# Fitting a minibinder to the sheet of Enhancer of rudimentary homolog

An exposed β-sheet poses a mixed chemical problem: a binder must cover nonpolar side chains while replacing the hydrogen bonds that nearby polar groups make with water. The site on Caenorhabditis Enhancer of rudimentary homolog was such a surface, mostly strands, with aromatic and aliphatic residues lying among charged ones.

Target sequence: MSTSSHTILLIQTSPRLDSRTWADYESITDALDAICSMYEEFLSKKAAGGPVTYDVSQVYEFLDKLSDVSLMIFNRETGQYIGRTRAWIKQQVYEMMRGRCEHPKSGEKVIVGY

Starting binder, 69 residues: RRFPEAASPFGEAIRRASRADAADLSGDQRRWLLRARDRRTGQEYLALVVLSDEDGVPARIYATPIPPQ

Predicted starting complex, target first:
């Protein structure tokens, strides 16, 4: 169960600096879900209304194509935002998706490939 | 896209960072310029965020309020 920690996502989608954007979330889990949702939205356009399925390798490929991606997670004890790298984010997405595969919800398709 | 609230943890980090020595900005390759708004007061801030390539390192944040128009 993730704790509530204000989390800021920093994304640069191309080498151009004007492709930089950011968003904030109330928890780490919300930020990770948002990352997965960004890729799922891309897939749903291609799926034309069919079931949306993906595996972790596809999310990894999405993350690797970004020119930059980081999280900043607020630590209430120190008053500092702690930076998290692309590699850390990948590991967290893997852990989140692995948990969904082991305990799938009714009607949900989750594929963990690697 | 959402901006952090002034009472949020991000707002606290920005206010803390605004007292940092400007000389500490040298040498870091990953710099982000963010524009944030305190949702309660409407006060906007310009924040320079400096990230390390190393995981788990605190971000350095240098912020200044933007005067109202």
């Amino acid at each position: 169960m993730s704790t509530s920690s204000h989390t800021i996502l920093l994304i640069q989608t191309s080498p151009r600096l004007d492709s930089r954007t950011w968003a904030d979330y109330e928890s780490i889990t919300d930020a990770l879900d948002a990352i997965c949702s960004m890729y799922e939205e891309f897939l749903s356009k291609k799926a034309a209304g069919g079931p949306v399925t993906y595996d972790v390798s596809q999310v990894y490929e999405f993350l690797d194509k970004l020119s930059d991606v980081s999280l900043m997670i607020f630590n209430r004890e120190t008053g500092q935002y702690i930076g998290r790298t692309r590699a850390w984010i990948k590991q967290q997405v893997y852990e989140m998706m692995r948990g969904r595969c082991e305990h799938p919800k009714s009607g949900e398709k989750v594929i963990v490939g690697y | 896209r959402r901006f952090p609230e002034a009472a949020s943890p991000f707002g606290e980090a920005i206010r803390r960072a605004s007292r940092a020595d400007a000389a500490d900005l040298s040498g870091d390759q990953r710099r982000w310029l963010l524009r944030a708004r305190d949702r309660r007061t409407g006060q906007e801030y310009l924040a320079l965020v400096v990230l390390s390539d190393e995981d788990g390192v605190p971000a350095r944040i240098y912020a200044t309020p933007i005067p109202p128009q």

Every structure and binding verdict here came from computation, not experiment. A script chose the edits and applied them to the best binder so far, called the parent.

## Trial 1

The edits were Arg2→Tyr, Pro58→Phe and Ala59→Phe, all in binder loops. Arg2 had grazed target Trp22, Ala23 and Asp24, Pro58 had rested against target Gln80 and Ile82, and Ala59 had shared a backbone hydrogen bond with target Tyr81.

For these edits, the predicted binding verdict was strongly unfavorable. No reliable pose emerged. The new rings may have crowded the backbone pairing, though no edit was isolated.

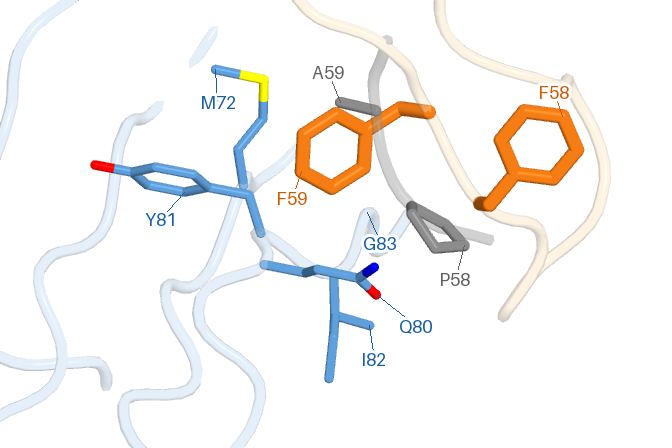
Ala59→Phe and Pro58→Phe, with old side chains gray, new ones orange, and target residues including Gln80, Tyr81 and Ile82 blue. These views use one predicted model apiece and draw its polar contacts as dashes; a bond that most other predictions lack is treated as absent in the text.

## Trial 2

Pro4→His, Phe10→Ile and Trp32→Gln came together. Pro4 had touched target His6 and Trp22, and Phe10 target Ile8 and Tyr81. Trp32, on the binder's second strand, had spanned target Leu10, Ile11, Gln12, Arg20 and Asp68.

Once these were introduced, the modelled interaction weakened sharply. The binder could not be placed with confidence, plausibly because so much aromatic surface was gone.

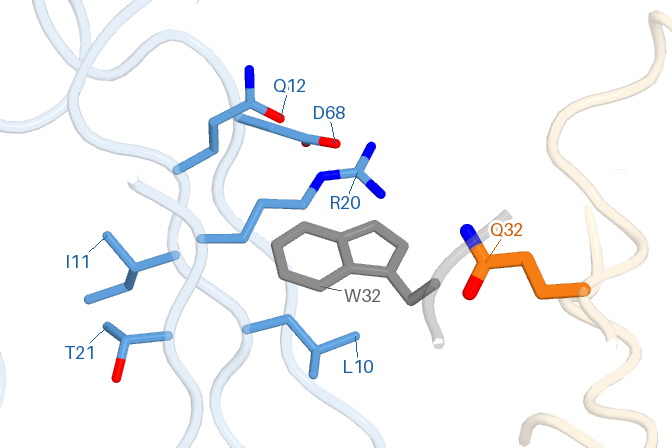
Trp32→Gln laid onto the parent's pose, near target Leu10, Arg20 and Asp68.

## Trial 3

Arg39→Lys changed a loop residue with no steady target contact.

With this edit, the binder ranked alongside the parent in predicted binding, and the parent was kept. Lysine found no lasting partner either, consistent with a mild exchange of positive side chains.

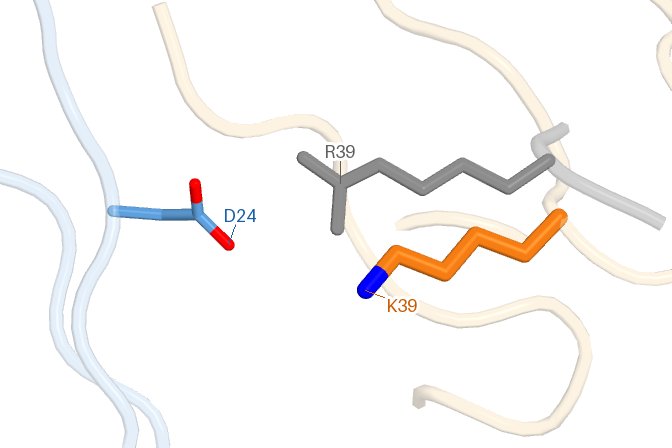
Arg39→Lys, with target Asp24.

## Trial 4

Gly11→Tyr was paired with Ala59→Thr. Gly11, in the first helix, had lacked a stable target contact, while Ala59 had bonded to the backbone of target Tyr81.

Predicted binding moved steeply downward, leaving no dependable pose. Either a bulky ring in the helix or a branched side chain in the loop could have been responsible.

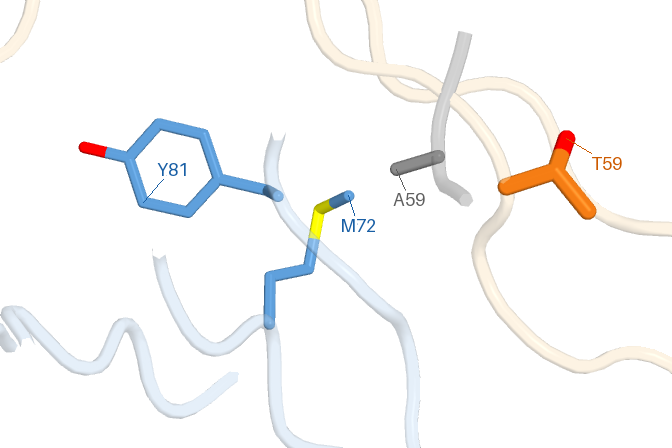
Ala59→Thr, with target Met72 and Tyr81.

## Trial 5

Leu51→Ser altered the third strand, where leucine had leaned on target Met72.

The computed verdict on binding was unfavorable. Serine kept no steady contact, probably being too short and polar to cover the methionine.

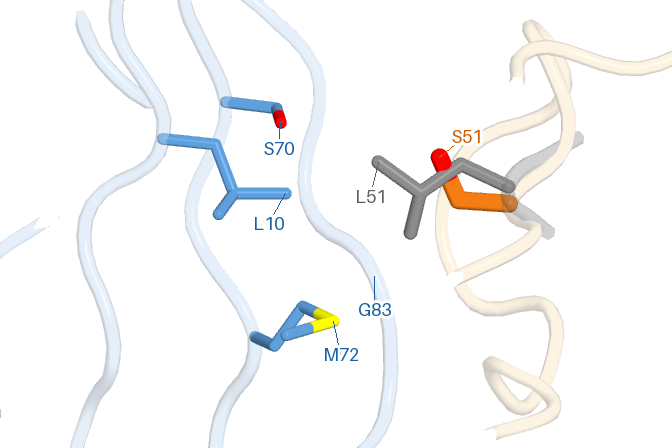
Leu51→Ser, with target Leu10, Ser70, Met72 and Gly83.

## Trial 6

This trial combined Pro4→Arg and Ala6→Val in the first strand with Asp53→Asn in a loop. Pro4 had touched target His6 and Trp22, Ala6 had lacked a steady partner, and Asp53 had brushed target Thr85.

Once these were in place, the predicted interaction strengthened, and the variant became the parent. Binder Arg4 hydrogen-bonded to target Thr21 and the Trp22 backbone, and both it and binder Val6 lay against that tryptophan. Binder Ala7 gained contact with target His6 and a backbone hydrogen bond to target Asp24, while binder Asn53 remained marginal. Closer engagement of this target strand likely helped, but no single edit could be credited.

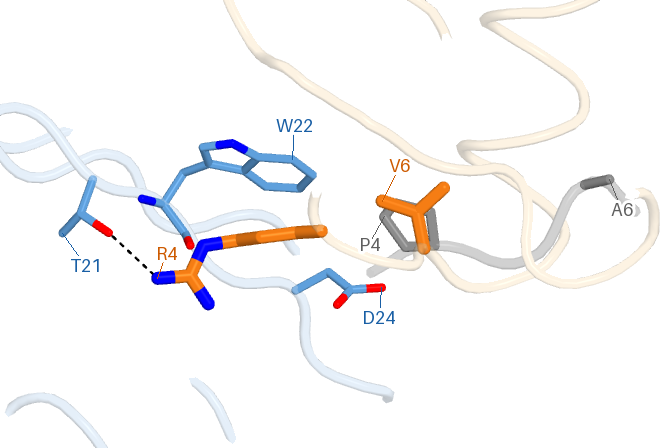
Pro4→Arg and Ala6→Val near target Thr21, Trp22 and Asp24, with the old binder laid onto the new pose.

## Trial 7

Gly11→Ala accompanied Arg31→Leu. Gly11 had no regular target partner, and Arg31, on the second strand, had hydrogen-bonded through its backbone to target Arg20.

With both edits, the design ranked above the parent in predicted binding and replaced it. Binder Leu31 kept the backbone bond, and Ala11 stayed unengaged. Elsewhere, binder Arg16 bonded to the backbone of target Gly79, and binder Arg39 formed a salt bridge with target Asp24. A steadier helix or less positive charge near target Arg20 may have contributed.

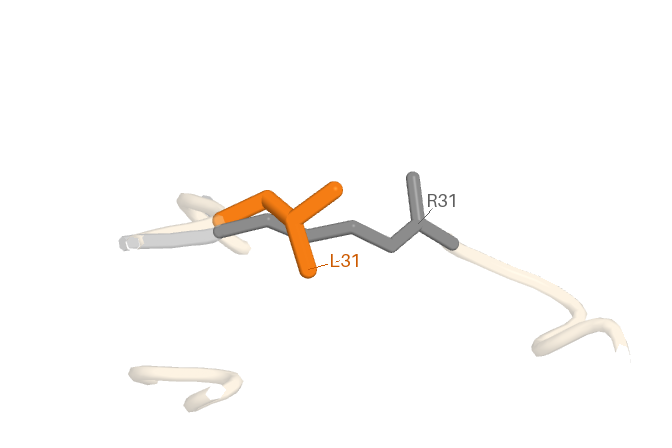
Arg31→Leu, with no target residue close enough to draw.

## Trial 8

Pro58→Trp replaced the loop proline that had rested on target Gln80 and Ile82.

The direction of predicted binding was downward. Tryptophan kept those partners and added target Asn75, Thr78 and Tyr81, while binder Ala59 reached target Met72. These contacts did not explain the decline; perhaps proline's rigidity had held the loop in shape.

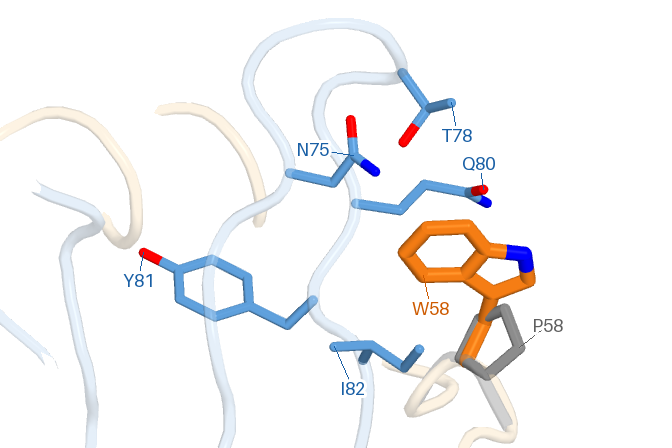
Pro58→Trp, with target Asn75, Thr78, Gln80, Tyr81 and Ile82.

## Trial 9

Trp32→Glu was made alone. The tryptophan had contacted target Leu10, Ile11, Gln12 and Arg20, and had both touched and hydrogen-bonded to target Asp68.

Once glutamate was introduced, the computed interaction weakened greatly. The pose changed, and the new residue held no steady contact. Glutamate probably could not replace the broad ring, and its charge may have repelled target Asp68.

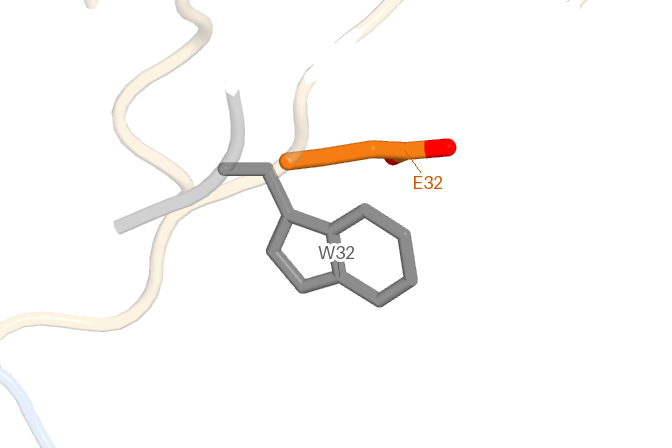
Trp32→Glu, with the old binder laid onto the new pose and no target residue near enough to draw.

## Trial 10

The edits were Arg16→Gln, Leu31→Phe and Leu34→His. Helical Arg16 had bonded to the backbone of target Gly79, and the Leu31 backbone to target Arg20. Leu34, on the second strand, had covered target Leu10 and Trp22.

With these edits, the design was predicted to rank far below the parent as a binder. Its placement was uncertain. A polar histidine on a nonpolar patch was one possible cause, inseparable here from the other edits.

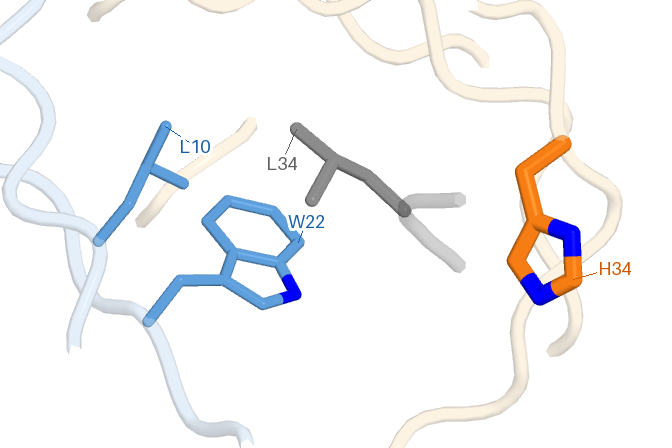
Leu34→His laid onto the parent's pose, beside target Leu10 and Trp22.

## Trial 11

Ile14→Leu changed a first-helix residue that had no persistent target contact.

The predicted binding verdict was favorable, and the edit was carried forward. Leucine had no steady contact either, but binder Phe10 and Ala59 now met target Met72, and binder Ile61 met target Tyr81. Binder Ala7 lost target His6, and binder Arg16 lost target Gly79. The effect seemed indirect: leucine suits helices better and may have let its neighbors settle differently.

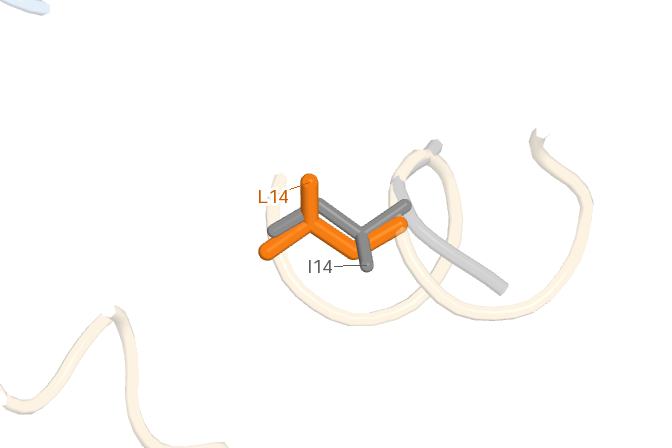
Ile14→Leu, with no target residue within drawing range.

## Trial 12

Trp32→Tyr came with Ala59→Trp. Trp32 had occupied the patch around target Leu10, Arg20 and Asp68, while Ala59 had touched target Met72 and paired with the backbone of target Tyr81.

Computed binding went sharply downward, and no trustworthy pose remained. Tyrosine may have underfilled one site, or tryptophan overfilled the other.

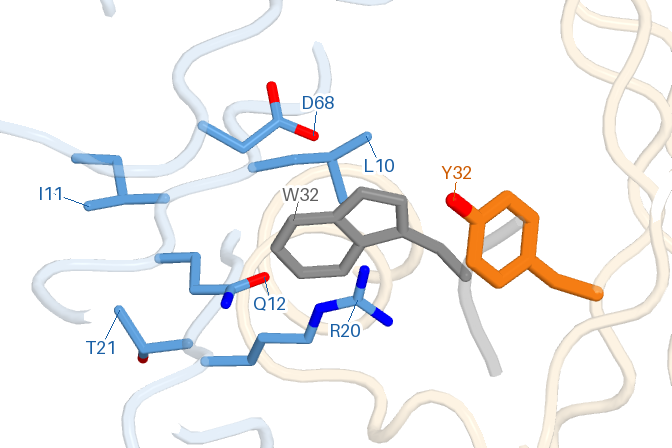
Trp32→Tyr laid onto the parent's pose, near target Leu10, Arg20 and Asp68.

## Trial 13

Trp32→Gln and Ala59→Trp changed the same positions, whose partners had included target Asp68 and Met72, respectively.

For this pair, the modelled binding verdict was strongly unfavorable. The complex was again poorly defined. Glutamine can donate a hydrogen bond but offers no ring, and crowding at binder position 59 remained another possible explanation.

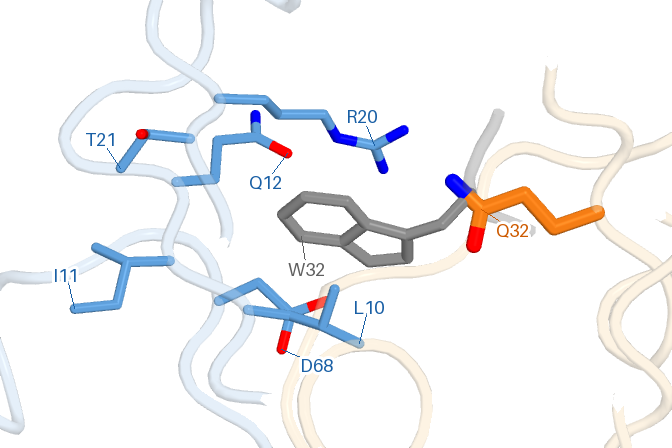
Trp32→Gln overlaid on the parent's pose, with target Leu10, Gln12, Arg20 and Asp68.

## Trial 14

Phe10→Leu joined the loop edits Asp55→Glu and Gly56→Ile. Phe10 had contacted target Ile8, Trp22, Met72 and Tyr81. Asp55 had nestled against target Arg84, Thr85 and Trp88, salt-bridging the arginine and hydrogen-bonding the threonine. Gly56 had paired with the backbone of target Gly83.

Once these were introduced, the predicted interaction weakened severely. Binder Leu10 no longer reached target Trp22 or Met72, binder Glu55 retained only target Thr85, and binder Ile56 kept the backbone bond. Binder Ile61 shifted from target Tyr81 to Met72. Reduced nonpolar coverage and the lost salt bridge could both have mattered.

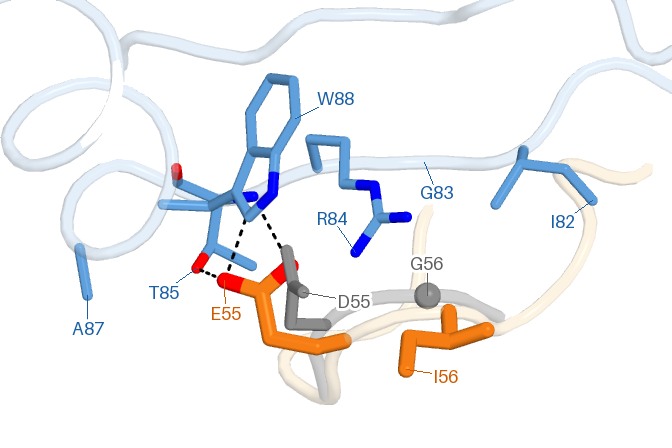
Asp55→Glu and Gly56→Ile, with target Gly83, Arg84, Thr85 and Trp88.

## Trial 15

Pro9→Val was combined with Ala59→Thr. Pro9, in the first helix, had sat against target His6 and Phe74, and Ala59 had engaged target Met72 and Tyr81.

With this pair, the binder fell far below the parent in expected binding. No convincing pose was found. The threonine shared with trial 4 suggested a cramped site, although losing proline could also have reshaped the helix.

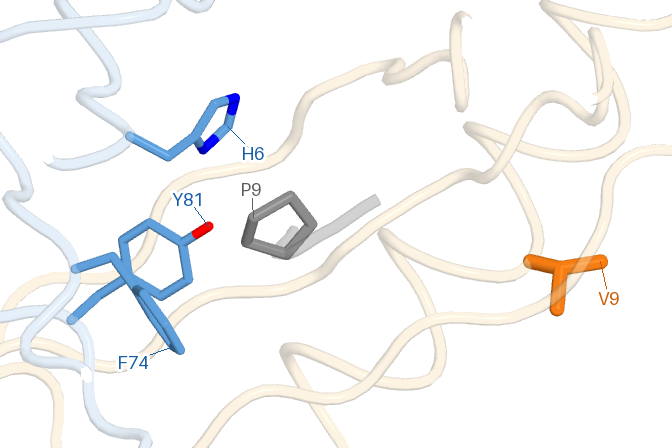
Pro9→Val laid onto the parent's pose, with target His6, Phe74 and Tyr81.

## Trial 16

Leu34→Lys replaced the strand leucine that had bridged target Leu10 and Trp22.

The predicted change in binding was large and downward. Lysine touched only target Trp22. Binder Val6 also lost target Asp24, and binder Phe10 lost target Trp22 and Met72. A charge on this nonpolar patch probably disturbed the surrounding packing.

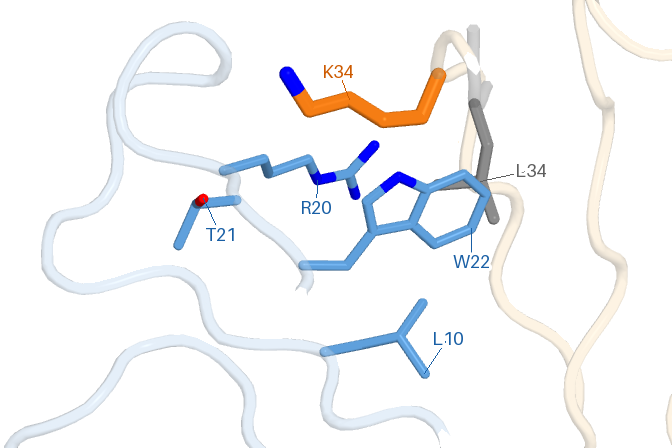
Leu34→Lys, with target Leu10, Arg20, Thr21 and Trp22.

## The resulting design

The best design came from trial 11 and ranked far above the start in predicted binding, with a confidently modelled interface. It carried Pro4→Arg, Ala6→Val, Gly11→Ala, Ile14→Leu, Arg31→Leu and Asp53→Asn.

Final sequence: RRFREVASPFAEALRRASRADAADLSGDQRLWLLRARDRRTGQEYLALVVLSNEDGVPARIYATPIPPQ

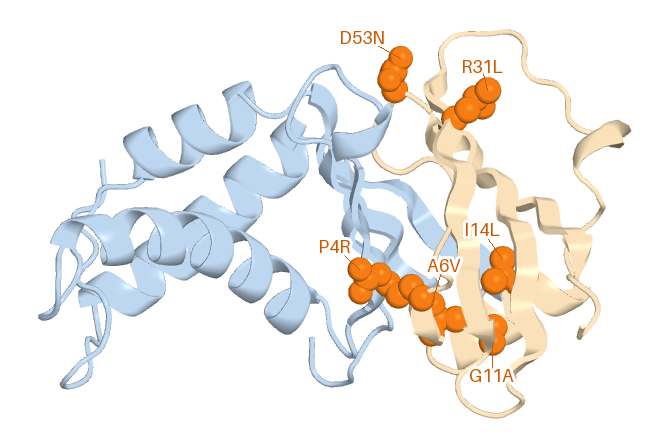
The whole final complex, with the target pale blue, the binder pale orange, and side chains that differ from the start as orange spheres.

## What this target wants from a binder

The predictions favored nonpolar cover for the sheet. Single edits supported binder Trp32 between target Leu10, Arg20 and Asp68, binder Leu34 over target Leu10 and Trp22, and binder Leu51 on target Met72. Binder Pro9 and Phe10 extended that cover, though they were changed only in combinations.

Around this center, the favored models placed binder Arg4 and Val6 along target Trp22, and formed salt bridges from binder Arg30, Arg39 and Asp55 to target Asp68, Asp24 and Arg84, respectively. The binder loop holding rigid Pro58 and small Ala59 paired its backbone with target Tyr81 and Gly83. Helix-friendly Leu14 in the binder also improved predicted binding without a steady contact of its own.

The predictions disfavored charge at binder positions 32 and 34, a small polar residue at 51, and every combination that enlarged Ala59. They also argued against adding bulk merely to gain contacts, since tryptophan at binder position 58 touched more of the target and still ranked lower.